Designing a minibinder against a DUF2911 domain-containing protein

The target is a DUF2911 domain-containing protein from Acidobacteriota.

Target sequence: MRTLTSLAGLVCLFSVASFAQDSQTAYCDFTDGGEVSMRYNPTVKDEPRNGRVWSPGITLFVQVPLKLGGREIPLGAYTVLMIPDKKNWTLIVSKNVTSGAQYNAAEDVARAPMEIGEIPEATKQLQLAFAHMSAKQCSLRVYYQKTGAFVDFLEQ

Starting binder sequence: MVDYDYYKKKLDKILLDKALEIFEKNGKFNKRELERFIEKNPEFEENFALIVEYMIKLFDDLKKDRQ

In silico complex, binder last:
Amino acid sequence: MRTLTSLAGLVCLFSVASFAQDSQTAYCDFTDGGEVSMRYNPTVKDEPRNGRVWSPGITLFVQVPLKLGGREIPLGAYTVLMIPDKKNWTLIVSKNVTSGAQYNAAEDVARAPMEIGEIPEATKQLQLAFAHMSAKQCSLRVYYQKTGAFVDFLEQ
Amino acid sequence: MVDYDYYKKKLDKILLDKALEIFEKNGKFNKRELERFIEKNPEFEENFALIVEYMIKLFDDLKKDRQ
């Protein structure tokens, strides 16, 4: 007499990865090998509102001297924020990348207007990309919902 | 100069040691290697921006000493 122990094992499906990090990084590699990048989570938790500072959790890493909006940005890391608006958006580059830090305008190192346009297919997630415009010039493209917003960074 | 006590206080020691190991091995900061480490160790994601800030500034300081 033999008992067959059938193990239908089951399955704990871990959902851990679903709450986790799906962070993305957009890179601009300049012709001389210098690098600028932005790390972000495509899942937006707080929706943008016209005229208000929007903080979707974007970090800019500056590994070569940059210029944005006529201001030099030293090597380091920065929080990137935006102010949406009907005519254009404003990009804000601000110090302080500690986890949980709240935006403080006194920490801004640069601001620049972003040109905006309507994209043909609305995105449900935040998407960042760089387009190389010349040897020392990258165009940041920010896509969310029906809006595309664009601004150029220059290597010094 | 880089304020090392500031970063030491705020960063997890395992993450700081790993970033310095990568830097010492390569003779330069390799952010993409650290990104791969974070992908396998996502508990460190919240400190990623701060550790990269530190390493960028440290590498920049070391480059200036060669001038």
């Amino acid at each position: 007499m033999r008992t067959l122990t059938s193990l239908a094992g089951l399955v704990c499906l871990f959902s851990v990865a679903s709450f986790a990090q799906d962070s993305q990084t957009a890179y601009c590699d300049f012709t001389d090998g210098g690098e600028v990048s932005m790390r972000y989570n495509p899942t937006v938790k707080d929706e943008p509102r016209n005229g208000r500072v929007w903080s979707p959790g974007i970090t800019l890493f500056v590994q070569v001297p940059l210029k944005l909006g006529g201001r030099e940005i030293p090597l380091g890391a920065y929080t990137v924020l935006m102010i949406p608006d009907k005519k254009n958006w404003t990009l804000i580059v601000s110090k302080n990348v500690t986890s949980g830090a709240q935006y403080n305008a006194a920490e801004d190192v640069a601001r620049a207007p972003m040109e905006i346009g309507e994209i043909p297919e609305a995105t449900k997630q935040l998407q960042l990309a760089f387009a190389h415009m010349s040897a020392k010039q990258c165009s940041l493209r920010v896509y969310y919902q029906k809006t595309g917003a664009f601004v150029d960074f220059l290597e010094q | 100069m880089v304020d090392y006590d500031y970063y030491k206080k705020k960063l997890d020691k395992i993450l700081l040691d790993k970033a310095l190991e990568i830097f010492e091995k390569n003779g330069k900061f390799n952010k993409r290697e650290l990104e791969r480490f974070i992908e396998k160790n996502p508990e460190f994601e919240e400190n990623f921006a701060l550790i990269v800030e530190y390493m960028i500034k440290l590498f920049d300081d070391l480059k200036k000493d060669r001038q």

All structures and binding outcomes here are computed predictions, not laboratory measurements.

Variant 1. Q: What happens with leucine in place of the binder's Glu45, glutamine in place of Phe48 and methionine in place of Glu53, all in its fourth helix? A: Computed binding goes down sharply, and no reliable pose emerges. Glu45 had formed a salt bridge with target Arg39, Phe48 had rested against target Arg39 and Phe61, and Glu53 against target Ala77 and Val97. Losing both a negative charge and an aromatic ring beside Arg39 is a plausible cause.

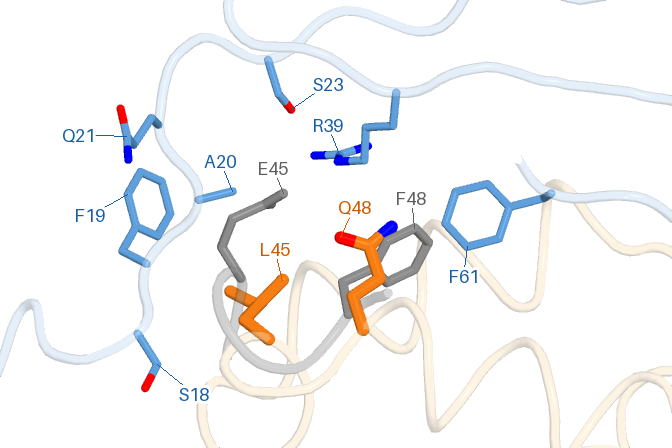
Glutamine in place of Phe48 and leucine in place of Glu45 near target Arg39 and Phe61, with old side chains gray, new ones orange and target residues blue. In every panel, a dashed line is a polar contact in that particular model; the text counts only contacts that most of the models share.

Variant 2. Q: How does the binder fare with arginine in place of Lys10, glutamine in place of Arg32 and arginine in place of Glu45? A: The set is expected to hurt badly, and its placement is uncertain. Lys10 had touched target Thr98, while Arg32 had lain against target Tyr27 and paired with target Asp29 and Glu35. Glutamine cannot form those salt bridges, and an arginine at 45 may be repelled by target Arg39.

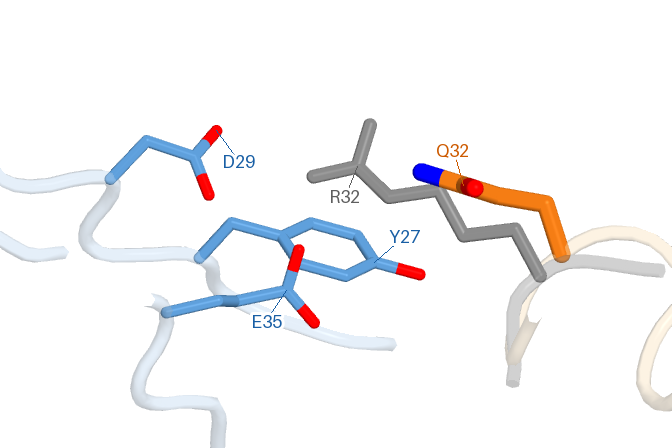
Glutamine in place of Arg32, laid onto the earlier pose, with target Tyr27, Asp29 and Glu35.

Variant 3. Q: What about alanine alone in place of Phe29, in a binder loop? A: Computed binding goes down. Either side chain only grazes target Gln63, so the local contact explains little. Farther off, binder Glu46 and Leu50 lose touch with target Ser99 and Thr98, which suggests an indirect effect.

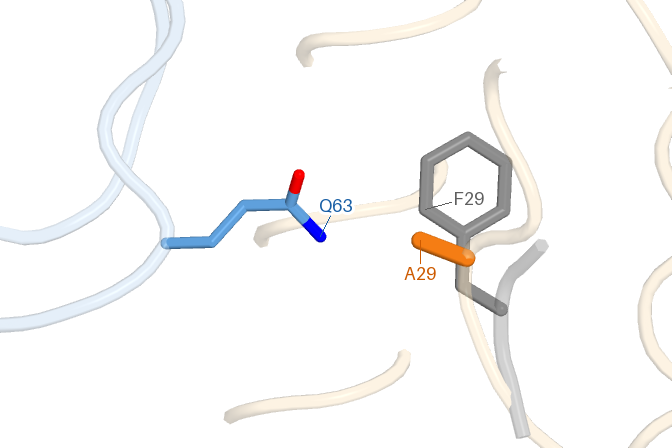
Alanine in place of Phe29, beside target Gln63.

Variant 4. Q: What follows from serine in place of Tyr6, arginine in place of Ile38 and methionine in place of Leu50? A: Computed binding goes down steeply, with no dependable pose. Tyr6 had brushed target Thr98, Leu50 had packed against it, and Ile38 had skimmed target Arg39. A positive charge near Arg39 may be unwelcome, or the binder's own packing may suffer.

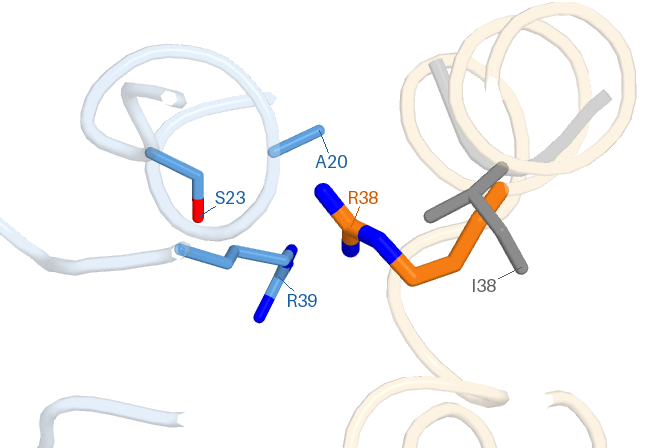
Arginine in place of Ile38, with target Ala20, Ser23 and Arg39.

Variant 5. Q: What comes of valine in place of Phe23, alanine in place of Phe29 and leucine in place of Lys57? A: Computed binding goes up, and this becomes the working design. Lys57 had only grazed target Leu75 and Gly76, whereas leucine settles against Leu75, a suitably nonpolar partner. Binder Lys31 gains a hydrogen bond to target Gln63, though Arg32 leaves target Tyr27. Position 23 has no lasting target contact, and 29 still just brushes Gln63. Since Ala29 alone was unfavorable, the gain presumably depends on one or both of its companions.

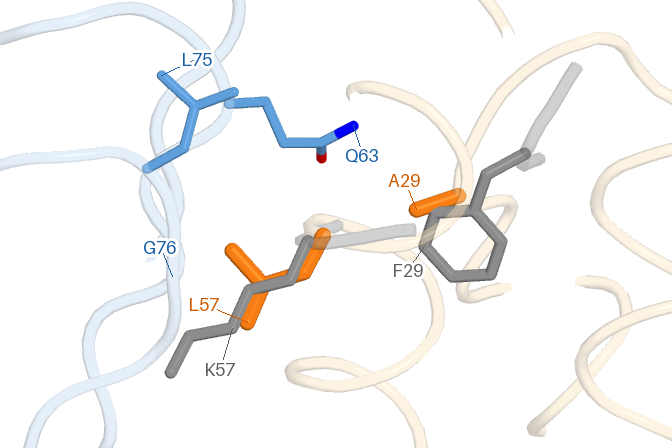
Leucine in place of Lys57 and alanine in place of Phe29, with target Gln63, Leu75 and Gly76.

Variant 6. Q: How do phenylalanine in place of Ala29, lysine in place of Glu53 and glutamate in place of Asp60 affect the working design? A: They are expected to hurt a great deal. Lys53 keeps target Ala77 but trades Val97 for Gly76. Phe29 drifts from target Gln63, and Glu60 meets target Leu75 as aspartate did. Binder Arg32 gains contacts, but Lys10, Lys31 and Glu46 lose theirs with target Thr98, Gln63 and Ser99, respectively. The charge reversal at 53 is a suspect, though it is not tested alone.

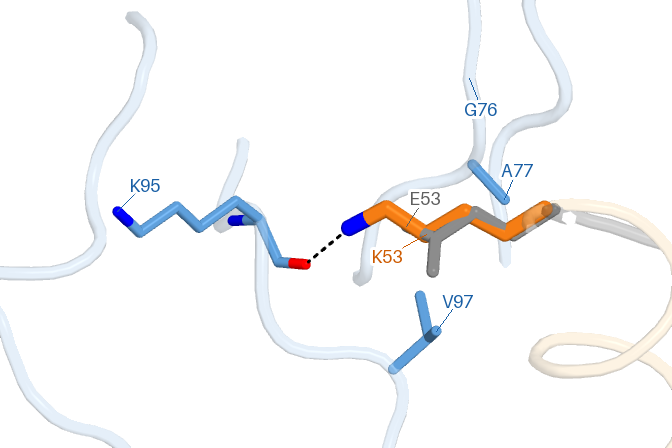
Lysine in place of Glu53, with target Gly76, Ala77, Lys95 and Val97.

Variant 7. Q: What is the effect of aspartate in place of Asn30, leucine in place of Lys31 and alanine in place of Arg66? A: The trio is expected to help, and all three enter the working design. In the third helix, Lys31 had paired with target Glu35, bonded to Gln63 and touched Phe61. Leucine gives up the polar links and nestles against target Tyr27 and Phe61, aromatic rings that suit a nonpolar side chain. The backbone of binder Ala29 now bonds to Gln63, and Arg32 engages target Tyr27 and Asp29, while Glu46 and Leu57 let go of target Ser99 and Leu75. Positions 30 and 66 stay off the target, making Leu31 the likeliest, but unproven, contributor.

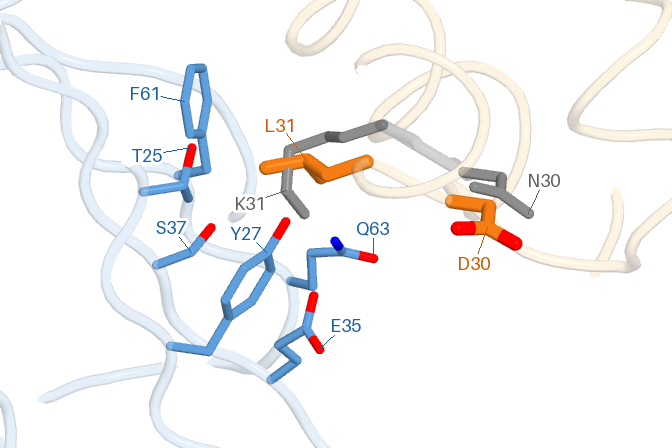
Leucine in place of Lys31 and aspartate in place of Asn30, with target Tyr27, Glu35, Phe61 and Gln63.

Variant 8. Q: What happens with asparagine in place of Ala29, tyrosine in place of binder Glu35 and tryptophan in place of Ile56? A: Computed binding goes down heavily, and the binder finds no convincing position. Ala29 had made the backbone bond to target Gln63. Binder Glu35 had hydrogen-bonded to target Thr25 and Tyr27 and paired with Arg39, a salt bridge tyrosine cannot make. Ile56 had fitted among target Phe61, Gln63, Leu75 and Gly76, where tryptophan may be too bulky.

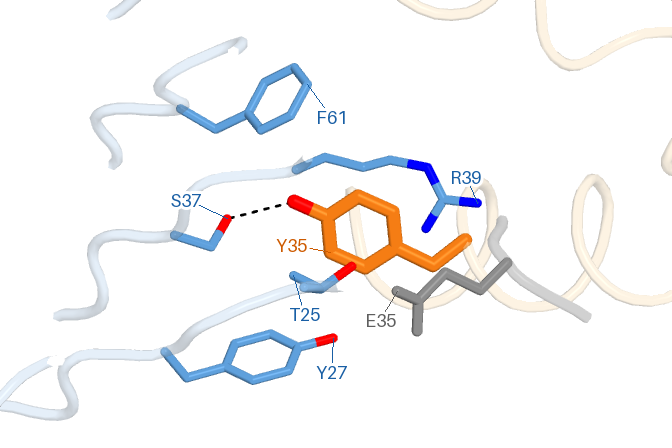
Tyrosine in place of binder Glu35, with target Thr25, Tyr27, Arg39 and Phe61.

Variant 9. Q: What about tyrosine in place of Glu45, leucine in place of Phe48 and aspartate in place of Glu53? A: These are expected to hurt considerably. Tyr45 touches and hydrogen-bonds to target Arg39, but the salt bridge and a bond to target Ser23 are gone. Leu48 keeps Arg39 but misses target Phe61. The shorter Asp53 bonds to the backbone of target Ala77 and loses Val97. Binder Ala49 and Leu50 also leave target Thr59 and Thr98, so the fourth helix seems less well seated.

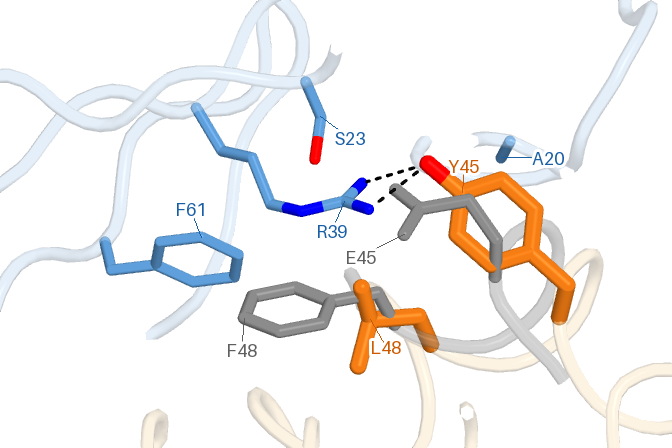
Tyrosine in place of Glu45 and leucine in place of Phe48, with target Ser23, Arg39 and Phe61.

Variant 10. Q: How do the same positions respond to serine in place of Glu45 and tyrosine in place of both Phe48 and Glu53? A: Computed binding goes down by a wide margin. Tyr48 preserves the packing on target Arg39 and Phe61, but Ser45 has no stable partner, Tyr53 exchanges target Val97 for Gly76, and binder Leu50 leaves target Thr98. A ring at 48 is apparently not enough when both glutamates go.

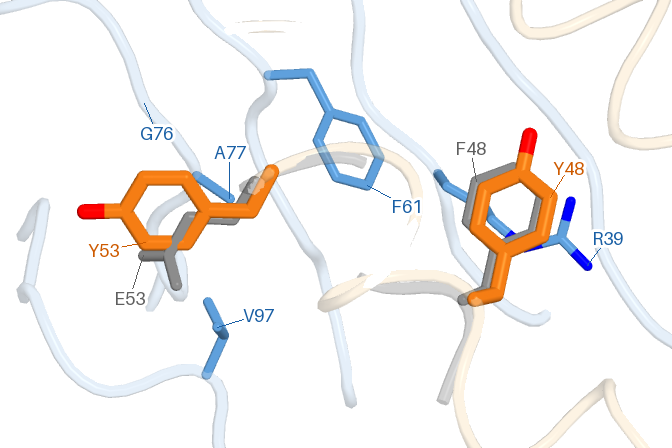
Tyrosines in place of Glu53 and Phe48, with target Arg39, Phe61, Gly76, Ala77 and Val97.

Variant 11. Q: What results from proline in place of Lys10, tyrosine in place of Ala29 and leucine in place of Glu53? A: The combination is expected to hurt severely. Pro10 loses target Thr98 and may distort the first helix. Tyr29 leans on target Gln63 without the backbone bond, and Leu53 shifts from target Val97 toward Gly76. Binder Leu50 and Ile56 also lose Thr98 and Gln63, respectively, so the cost may be shared among several sites.

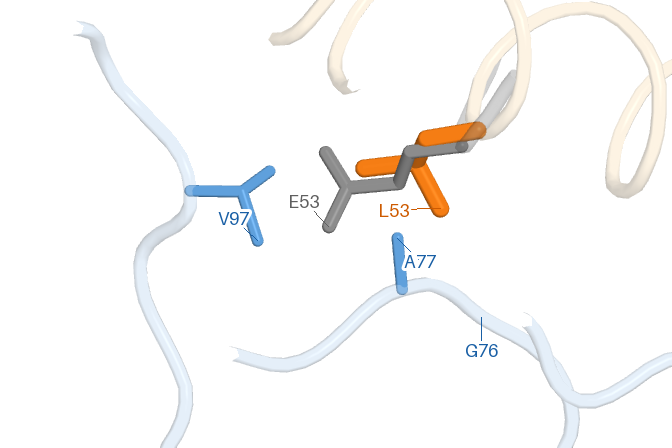
Leucine in place of Glu53, with target Gly76, Ala77 and Val97.

Variant 12. Q: What does glycine alone do in place of Val52, in the fourth helix? A: Computed binding goes up, and Gly52 joins the working design. Valine had packed against target Phe61, which glycine hardly reaches. Binder Leu31 also loses target Tyr27, and Ala49 loses Phe61. The contacts do not explain the gain, and glycine usually destabilizes helices, though it might relieve crowding here.

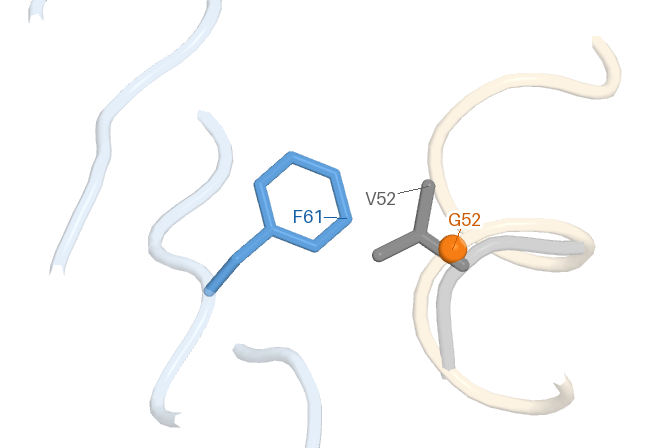
Glycine in place of Val52, beside target Phe61.

Variant 13. Q: What happens with alanine in place of Leu31, serine in place of Glu46 and arginine in place of Ile56? A: Computed binding goes down drastically, leaving no trustworthy pose. Glu46 had only brushed target Ser99, but Leu31 and Ile56 had both pressed on target Phe61, with Ile56 also reaching Gln63, Leu75 and Gly76. Shrinking one and charging the other probably spoils this nonpolar cluster.

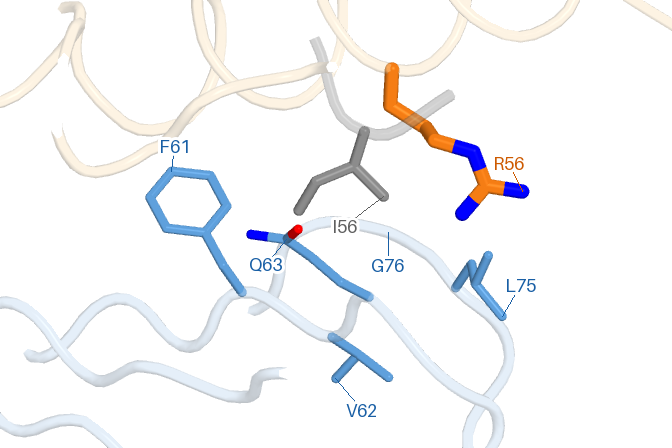
Arginine in place of Ile56, with target Phe61, Gln63, Leu75 and Gly76.

Variant 14. Q: What about serine in place of Met1, glutamate in place of Asp5 and alanine in place of Phe59? A: Computed binding stays about level, and the replacements are not kept. None of these positions holds a steady target contact before or after, which fits the outcome.

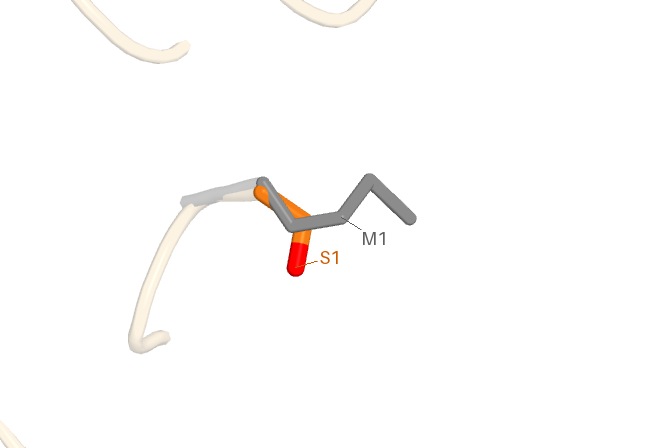
Serine in place of Met1, with no target residue near enough to draw.

Variant 15. Q: What does leucine alone do in place of Ile38, in the third helix? A: It is expected to hurt greatly. Isoleucine had only skimmed target Arg39, and leucine has no steady contact, yet the whole pose shifts. Binder Glu45 loses its salt bridge to Arg39, binder Glu35 its bond to target Tyr27, and Ala29 its backbone bond to target Gln63. Binder Leu31 gains a backbone bond to target Glu35, but Asp30 comes close to that same negative charge. Isoleucine's particular shape may help position the interface helices.

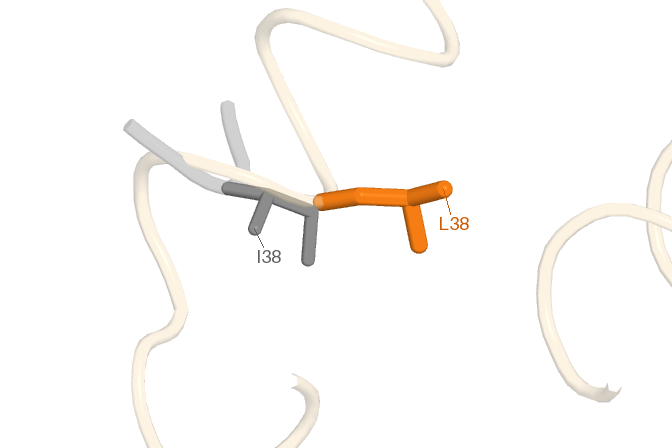
Leucine in place of Ile38, with the old binder laid onto the new pose and no target residue near enough to draw.

Variant 16. Q: What follows from tryptophan in place of binder Glu35 and leucine in place of both Ala49 and Asp60? A: Computed binding goes down a long way. Trp35 spreads over target Thr25, Arg39 and Phe61 but forfeits the Arg39 salt bridge and the Tyr27 hydrogen bond. Leu49 keeps target Thr59 while swapping Val97 for Ala77, and Leu60 loses target Leu75. Nonpolar bulk seems a poor substitute for the original contacts.

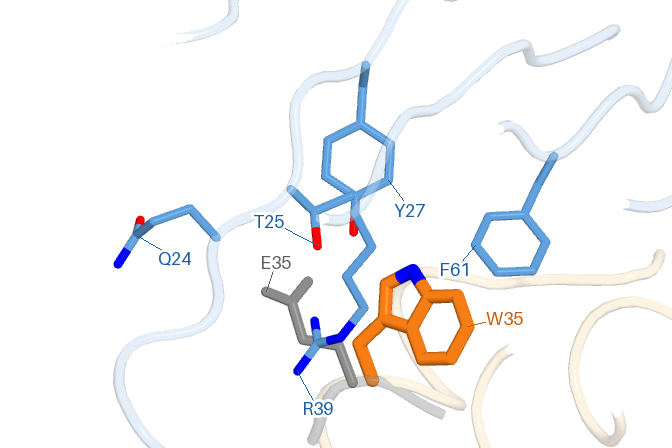
Tryptophan in place of binder Glu35, with target Thr25, Tyr27, Arg39 and Phe61.

The best design is variant 12, with a confidently modelled interface and computed binding far above the start. It carries Val23, Ala29, Asp30, Leu31, Gly52, Leu57 and Ala66.

Final binder sequence: MVDYDYYKKKLDKILLDKALEIVEKNGKADLRELERFIEKNPEFEENFALIGEYMILLFDDLKKDAQ

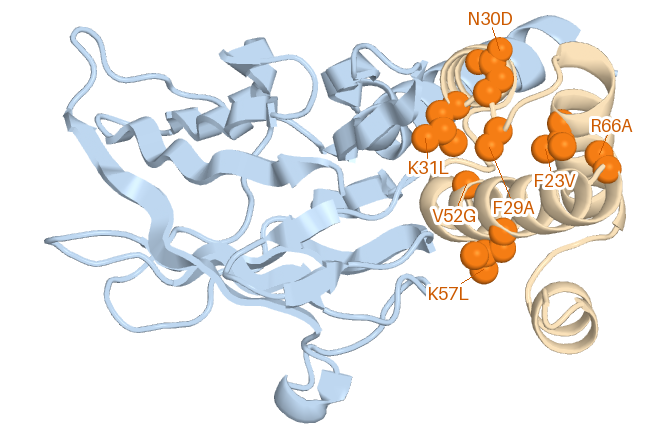
The final complex, with the target pale blue, the binder pale orange and side chains that differ from the start as orange spheres.

For this target, the predictions favor nonpolar packing around its Phe61, supplied by binder Leu31, Phe48 and Ile56, with glycine preferred to valine at 52. They favor matched charges alongside: binder Glu35 and Glu45 for target Arg39, and binder Arg32 for target Asp29 and Glu35. Binder Ala49 and Glu53 meet target Val97, Lys10 and Asp60 touch target Thr98 and Leu75, and the Ala29 backbone bonds to target Gln63.

The predictions argue against removing the acids beside target Arg39, putting bulk or charge at binder position 56, and replacing Glu53, although each was tried only alongside other replacements. They also favor keeping Ile38, where even leucine moves the modelled pose.